# Designing a minibinder against a GTA-gp10 family protein

The target is a GTA-gp10 family protein from Alphaproteobacteria.

Target sequence: MARQISGEVSLKVGRQVRRLRLEIGGILDLEDHFDMGLVPLLTTRLPECRLGDLAALLVAMTGGAPADEGARRTAAADIHEAGIATAAKAIARCLELTFSGSECSPVVEESVGKKPVRGRRAPSHPT

Starting binder sequence: SSAFVREFHRALAQLTRRSLREALREIDAAEGSVEDFRRRLKRLARRAARRSGRSSRAIRRMVELIEESGASYPQLTLIVYTHAALA

The predicted pose of the binder on its target:
């Protein structure tokens, strides 16, 4: 894949490639699993870099249920095989692209005459 | 440690959007080397000083925190990327 446009990232695990994408359902499943909101999960817990937490994120990013212990065990083995630094970078990129990509969602104007920002920026990150 | 994470996020919050994007590029370019990321941040702080003293001081604080904490490359990657994603 020549470019990461839709929040999808590839993670090589031995001879296989895992495709990482975090959809809304995955986000909700993570919040349920950790019993905390996404923002504190990402800002306070995830930076501790616990293998189990990375595994839960990887499960959600590959379409599985992070509450599934068997899925988390498989994901932890994948992280170990890929290398923790490599896997953490892929997970981090997936998160960044997921939230950056959400700018394309329809905007519901509620009341205040909020105008489209003329200064929309192309990501400086390679696309 | 929790203290490191809080202080590092606090420093990141002081960056202009331009400096934050530059820091994100620098962690990506360091490719697993905390030492390389630290050197890149020092150069970034010098460039940022020409535009924003606040950003330059924040970047230098980030360098100090990395030196003091022994933070790993995966931790730094997660912190910088999550801050950028939520900013």
């Amino acid at each position: 894949m020549a470019r990461q446009i839709s929040g999808e990232v590839s993670l090589k695990v031995g001879r296989q490639v895992r495709r990482l994408r975090l959809e809304i359902g995955g986000i909700l499943d993570l919040e349920d699993h950790f019993d905390m909101g996404l923002v504190p999960l990402l800002t306070t817990r995830l930076p501790e870099c616990r293998l189990g937490d990375l595994a839960a994120l990887l499960v959600a990013m590959t379409g599985g249920a992070p509450a599934d212990e068997g899925a988390r065990r498989t994901a932890a083995a994948d992280i170990h095989e890929a290398g923790i630094a490599t896997a953490a970078k892929a997970i981090a990129r997936c998160l960044e692209l997921t939230f950056s990509g959400s700018e394309c969602s329809p905007v519901v104007e509620e009341s205040v005459g909020k105008k489209p920002v003329r200064g929309r920026r192309a990501p400086s990150h390679p696309t | 440690s929790s203290a490191f994470v809080r202080e590092f996020h606090r420093a990141l919050a002081q960056l202009t959007r331009r400096s934050l994007r530059e820091a994100l590029r620098e962690i990506d370019a360091a490719e697993g080397s905390v030492e390389d990321f630290r050197r890149r941040l020092k150069r970034l702080a010098r460039r940022a000083a020409r535009r924003s003293g606040r950003s330059s001081r924040a970047i230098r604080r980030m360098v100090e925190l990395i030196e003091e904490s022994g933070a790993s490359y995966p931790q730094l990657t997660l912190i910088v990327y999550t801050h950028a994603a939520l900013a």

Every structure and binding effect described here is a computer prediction, not a measurement.

## 1. R21M and L78H

Problem: Is the R21M/L78H variant predicted to hold the target as well as the starting binder, our initial working design?

Solution: No, it is predicted to hold less well. L78, in binder helix 5, nestles among target L46, C49, L54 and A88. Histidine instead touches target L46 and P47 and hydrogen-bonds to the L42 backbone as the binder repositions. A polar ring probably suits this greasy pocket poorly, though R21M, away from the interface in helix 2, may contribute.

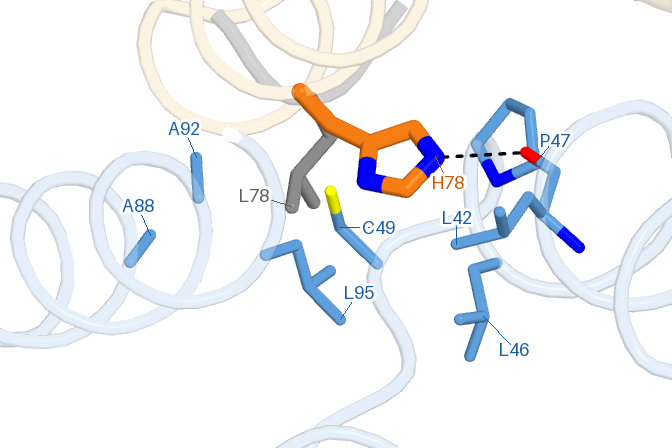
L78H near target L42, L46 and P47, with the old side chain gray, the new one orange and target residues blue. Dashes in these pictures mark polar contacts in a single prediction; a bond that most other predictions lack is treated as absent in the text.

## 2. I79W and L86M

Problem: Does I79W with L86M make a better predicted binder?

Solution: No, the two designs are about on par. Both substitutions in binder helix 5 keep their partners: target P47 for W79, and target V39 and L42 for M86. Tryptophan gains a hydrogen bond to the target P47 backbone, but binder Q75 loses its own, and binder L78 loses target L54 and A88. Gains and losses may cancel, and the working design stays.

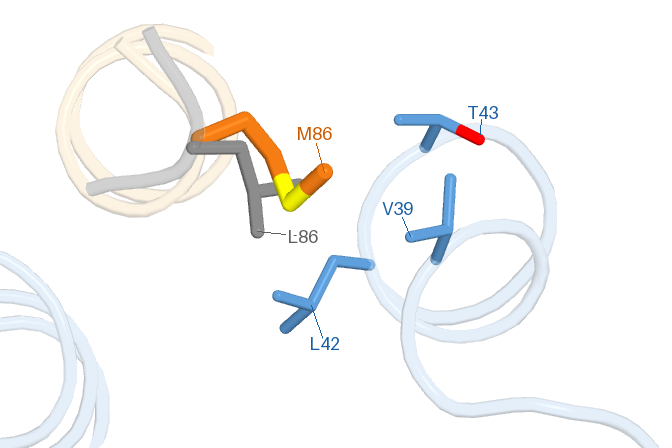
L86M beside target V39, L42 and T43.

## 3. Q75N and A85V

Problem: Is predicted binding lost with Q75N and A85V?

Solution: Yes, it declines sharply, and no reliable complex emerges. In the working design, binder Q75 hydrogen-bonds to the target P47 backbone, and binder A85 lies against target E96 and F99. Asparagine may be too short, or valine too bulky.

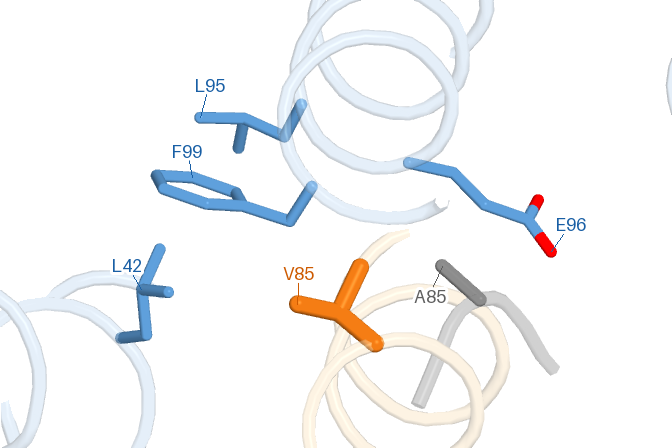
Binder A85V with target L95, E96 and F99.

## 4. P74M and Q75E

Problem: Do P74M and Q75E improve predicted binding?

Solution: No, it falls steeply, leaving the binder's placement uncertain. Binder P74 normally rests on target I84 and A85, and methionine lacks its rigidity. Glutamate, unlike the binder's Q75, cannot donate a side-chain hydrogen bond to a backbone carbonyl. Either could matter.

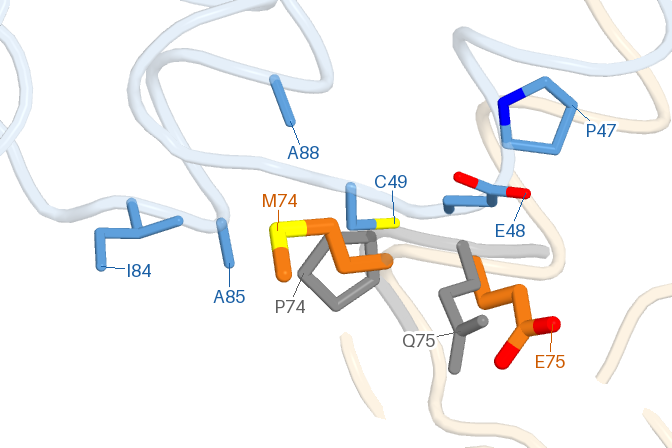
P74M and Q75E near target P47, E48, I84 and A85.

## 5. L78A and L86E

Problem: Do L78A and L86E favour or disfavour predicted binding?

Solution: They strongly disfavour it, and the complex cannot be modelled reliably. Alanine would leave the pocket around binder position 78 underfilled, while glutamate would put a charge against hydrophobic target V39 and L42.

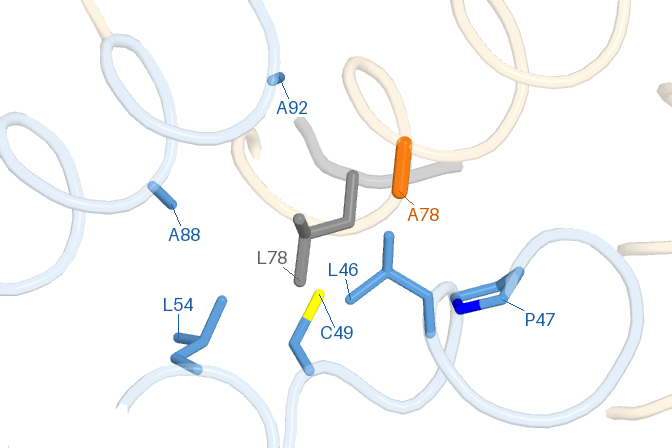
L78A among target L46, C49, L54 and A88.

## 6. H9R

Problem: Is the H9R variant predicted to hold on as well as the working design?

Solution: Yes, and even better. Histidine in binder helix 1 only grazes target T43, whereas arginine lies against it, probably thanks to its longer reach. Binder T82 also gains a hydrogen bond to the target L42 backbone. H9R joins the working design.

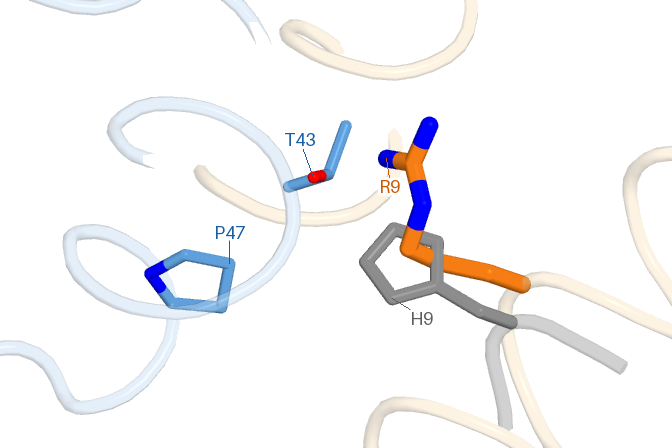
H9R beside target T43 and P47.

## 7. V5Y and R9I

Problem: Is the V5Y/R9I variant the better predicted binder?

Solution: No, it is a much poorer one. Tyrosine in binder helix 1 keeps valine's contact with target P47, but isoleucine loses target T43, and a new contact between binder L86 and target F99 does not compensate. Lost reach is a plausible cause, though tyrosine's bulk could also hurt.

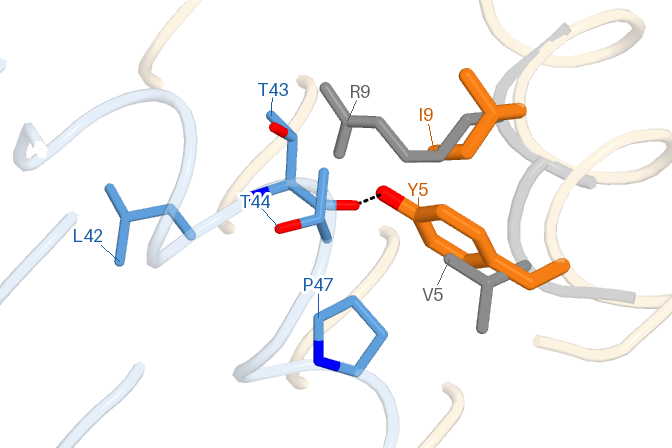
V5Y and R9I near target T43 and P47.

## 8. Y73K and P74K

Problem: Is predicted binding lost with Y73K and P74K?

Solution: Yes, it drops heavily. Early in binder helix 5, Y73 brushes target A85 and K89, while K73 has no lasting partner. K74 keeps target I84 and A85 and adds C49. Two added positive charges near target K89 may be unwelcome, as may losing proline.

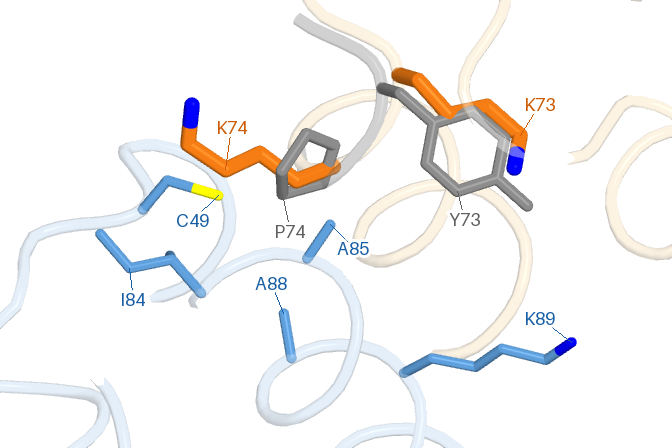
Y73K and P74K near target C49, I84, A85 and K89.

## 9. Y73F and L78S

Problem: Has predicted binding improved with Y73F and L78S?

Solution: No, it has declined. Binder F73 settles against target A85. Serine keeps target C49 and hydrogen-bonds to the L46 backbone, but gives up L54 and A88. The binder moves, losing its Q75 hydrogen bond and the Y81 contacts with target A92 and E96. Contacts gained elsewhere apparently cannot replace these and a filled pocket.

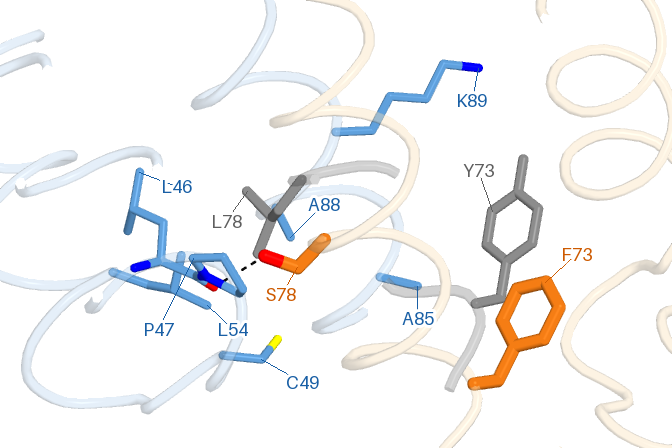
L78S and Y73F with target L46, C49, A85 and K89.

## 10. V5T and T77V

Problem: Do V5T and T77V favour or disfavour predicted binding?

Solution: They favour it. Both swaps preserve shape and partners: binder position 5 still meets target P47, and position 77, in helix 5, still meets target K89. Binder Y73 now rests more fully on target A85. Valine may suit the hydrocarbon stem of that lysine, but neither substitution is tested alone. Both enter the working design.

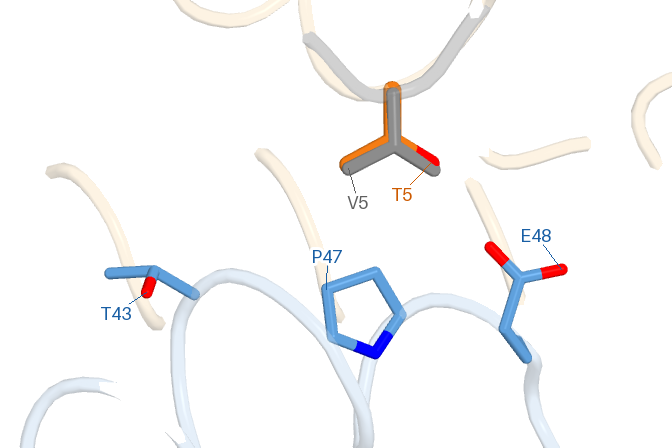
V5T near target T43, P47 and E48.

## 11. Y73E and L78N

Problem: Is the Y73E/L78N variant expected to hold on as well as before?

Solution: No, it is expected to hold far less well, with no dependable binding arrangement. Glutamate replaces the binder ring that covers target A85, and asparagine replaces the leucine touching target L46, C49 and L54. Both probably offer these nonpolar surfaces too little.

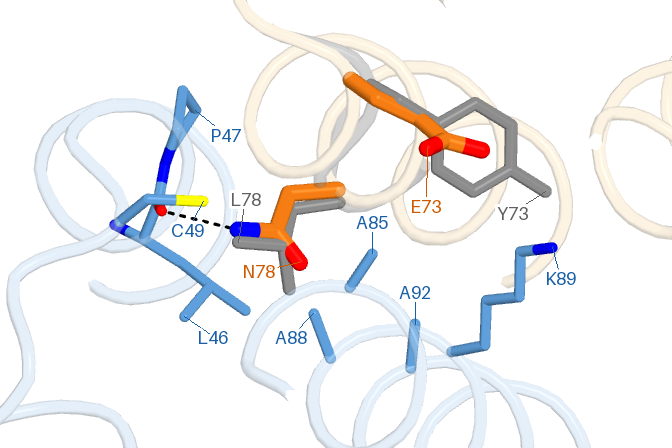
Y73E and L78N near target L46, C49, A85 and K89.

## 12. P74R and V77I

Problem: Do P74R and V77I yield a better predicted binder?

Solution: No, a poorer one. Binder R74 keeps target I84 but trades target A85 for C49, while I77 touches target K89 just as valine does. Losing proline's compact ring may be the cost, although isoleucine's extra bulk cannot be excluded.

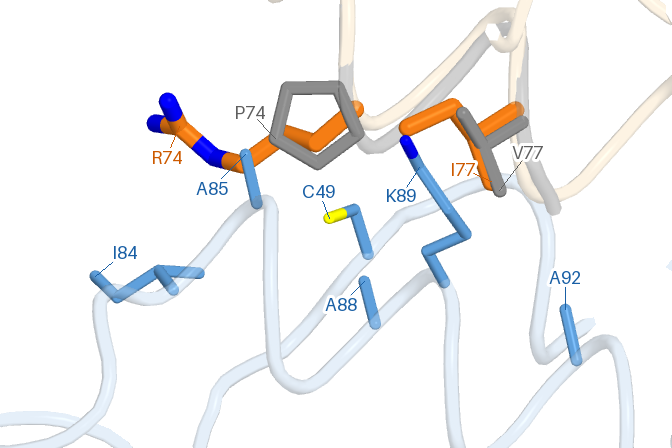
P74R and V77I with target C49, I84, A85 and K89.

## 13. Q75M and L86W

Problem: Is predicted binding lost with Q75M and L86W?

Solution: Yes, it declines greatly. Binder M75 loses the hydrogen bond to the target P47 backbone and only skims P47 and C49. W86 still meets target V39 and L42, but the binder sits differently. The missing bond, the larger ring or both may be responsible.

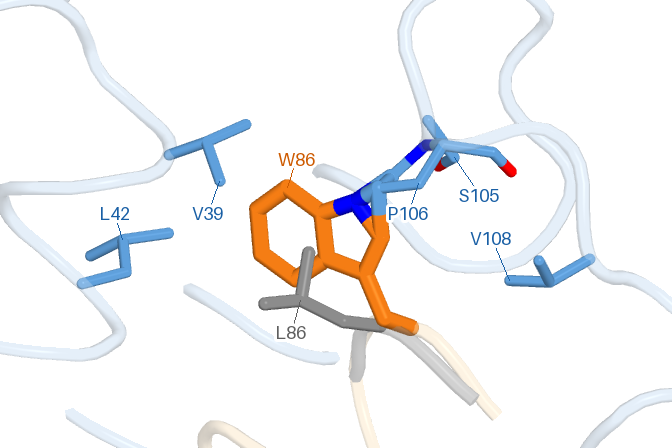
L86W near target V39 and L42, with the old binder laid onto the new pose.

## 14. E64R and Y81G

Problem: Do E64R and Y81G improve predicted binding?

Solution: Yes, it improves. Position 64, in binder helix 4, has no persistent target contact either way. Y81, in helix 5, lies across target A92, R93 and E96, whereas glycine just brushes A92. Meanwhile, binder V77 gains target A88, and binder A85 gains target L95. Removing the ring may let the helix settle closer, though the charge reversal at 64 could contribute. Both substitutions are carried forward.

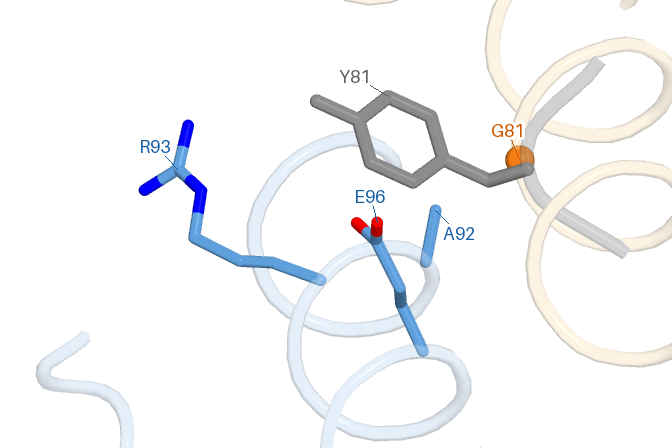
Y81G opposite target A92, R93 and E96.

## 15. R9L

Problem: Does R9L favour or disfavour predicted binding?

Solution: It disfavours it. Leucine still touches target T43, so the contacts alone do not explain the decline. Arginine's length or charged tip may offer something leucine lacks.

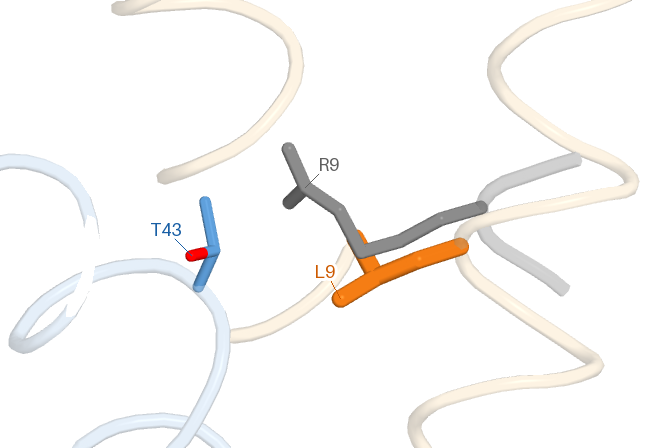
R9L beside target T43.

## 16. P74N

Problem: Is the P74N variant predicted to keep its hold on the target?

Solution: No, it is predicted to hold less well, although asparagine keeps target I84 and A85 and adds C49. This lone substitution suggests that proline itself matters, perhaps by shaping the start of binder helix 5 while presenting a nonpolar surface.

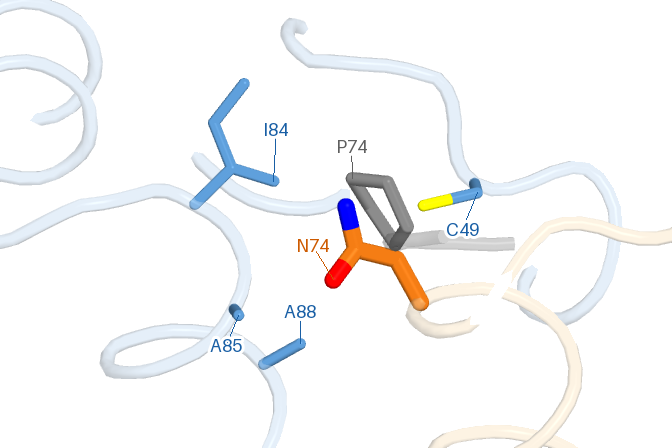
P74N with target C49, I84, A85 and A88.

## 17. R9V

Problem: Is the R9V variant a better predicted binder than the working design?

Solution: No, it is far poorer. Valine loses target T43, as isoleucine does. Both are short and branch near the backbone, so they probably cannot span the gap.

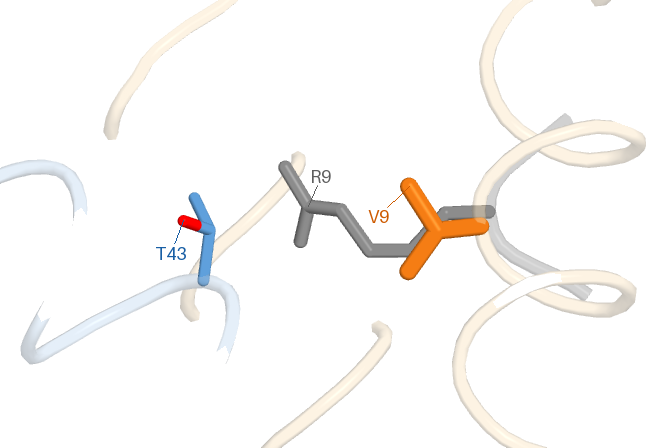
R9V opposite target T43.

## 18. E31K and L78R

Problem: Is predicted binding lost with E31K and L78R?

Solution: Yes, it falls sharply, and no trustworthy complex is found. E31, in a binder loop, lightly touches target K89, which could repel a lysine. Arginine at binder position 78 would have to bury a charge or leave the hydrophobic pocket empty.

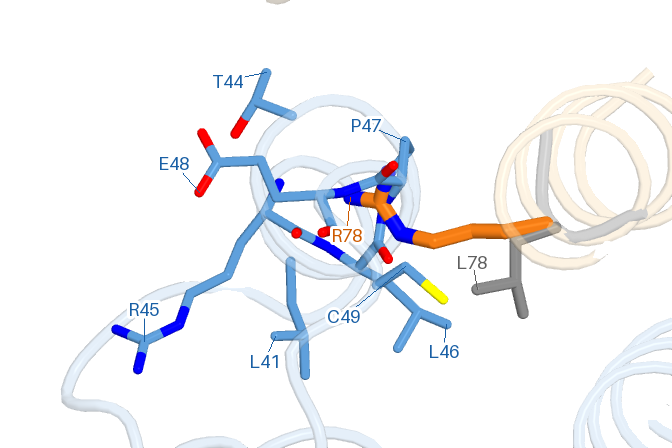
L78R near target R45, L46, P47 and C49, with the variant laid onto the earlier design's pose.

## 19. E31W and L78W

Problem: Has predicted binding improved with E31W and L78W?

Solution: No, it has declined steeply, again without a reliable placement. Tryptophan is hydrophobic but may be too large for the space among target L46, C49, L54 and A88. E31W also removes a negative charge near target K89, so the cause remains uncertain.

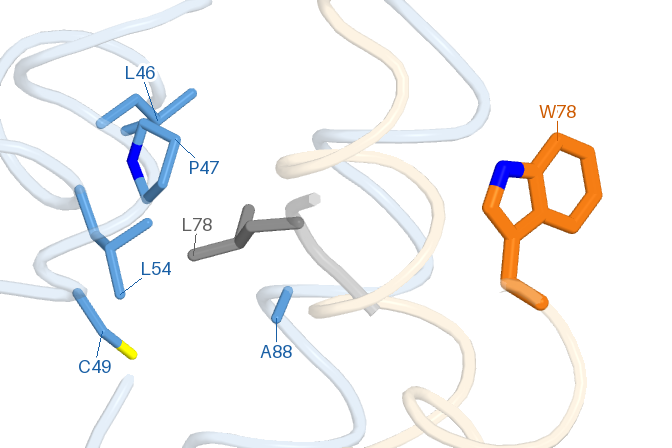
L78W near target L46, C49, L54 and A88, with the variant laid onto the earlier design's pose.

## What this target wants from a binder

The best design is variant 14, carrying V5T, H9R, E64R, T77V and Y81G. It is predicted to bind far better than the starting binder, with a confidently modelled interface.

Final binder sequence: SSAFTREFRRALAQLTRRSLREALREIDAAEGSVEDFRRRLKRLARRAARRSGRSSRAIRRMVRLIEESGASYPQLVLIVGTHAALA

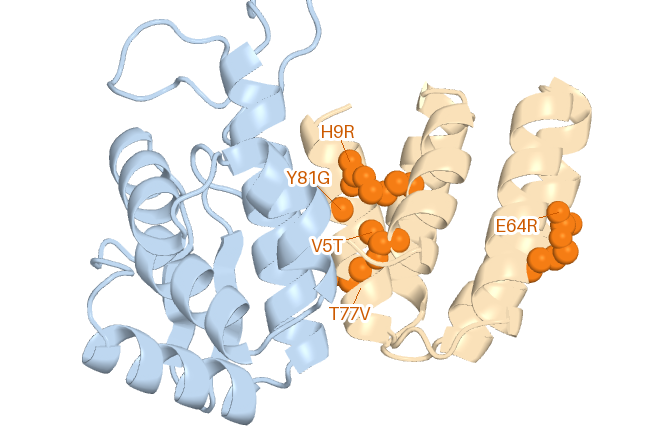
The final complex, with the target pale blue, the binder pale orange and side chains that differ from the start as orange spheres.

The predictions favour a nonpolar face on binder helix 5. Leucine at 78 fills the pocket of target L46, C49, L54 and A88, and every variant replacing it fares worse, though always alongside another substitution. Proline is preferred at 74, against target I84 and A85. Binder Y73 and V77 lie against target K89, and binder A85 meets target L95 and E96. Medium-sized hydrophobic residues suit position 86, facing target V39 and L42. Binder I79 and T5 meet target P47, and glycine at 81 appears to work well, with the credit shared with E64R.

Around this face, the predictions favour well-placed polar groups. Binder Q75 and T82 hydrogen-bond to the target backbone at P47 and L42 respectively. Binder D28, never varied, forms salt bridges with target K89 and R93. At binder position 9, long, charged arginine is the best residue tried against target T43.

The predictions argue against short branched side chains at 9, replacing P74, giving up the Q75 hydrogen bond, charge or great bulk at 86, and anything small, polar, charged or oversized at 78.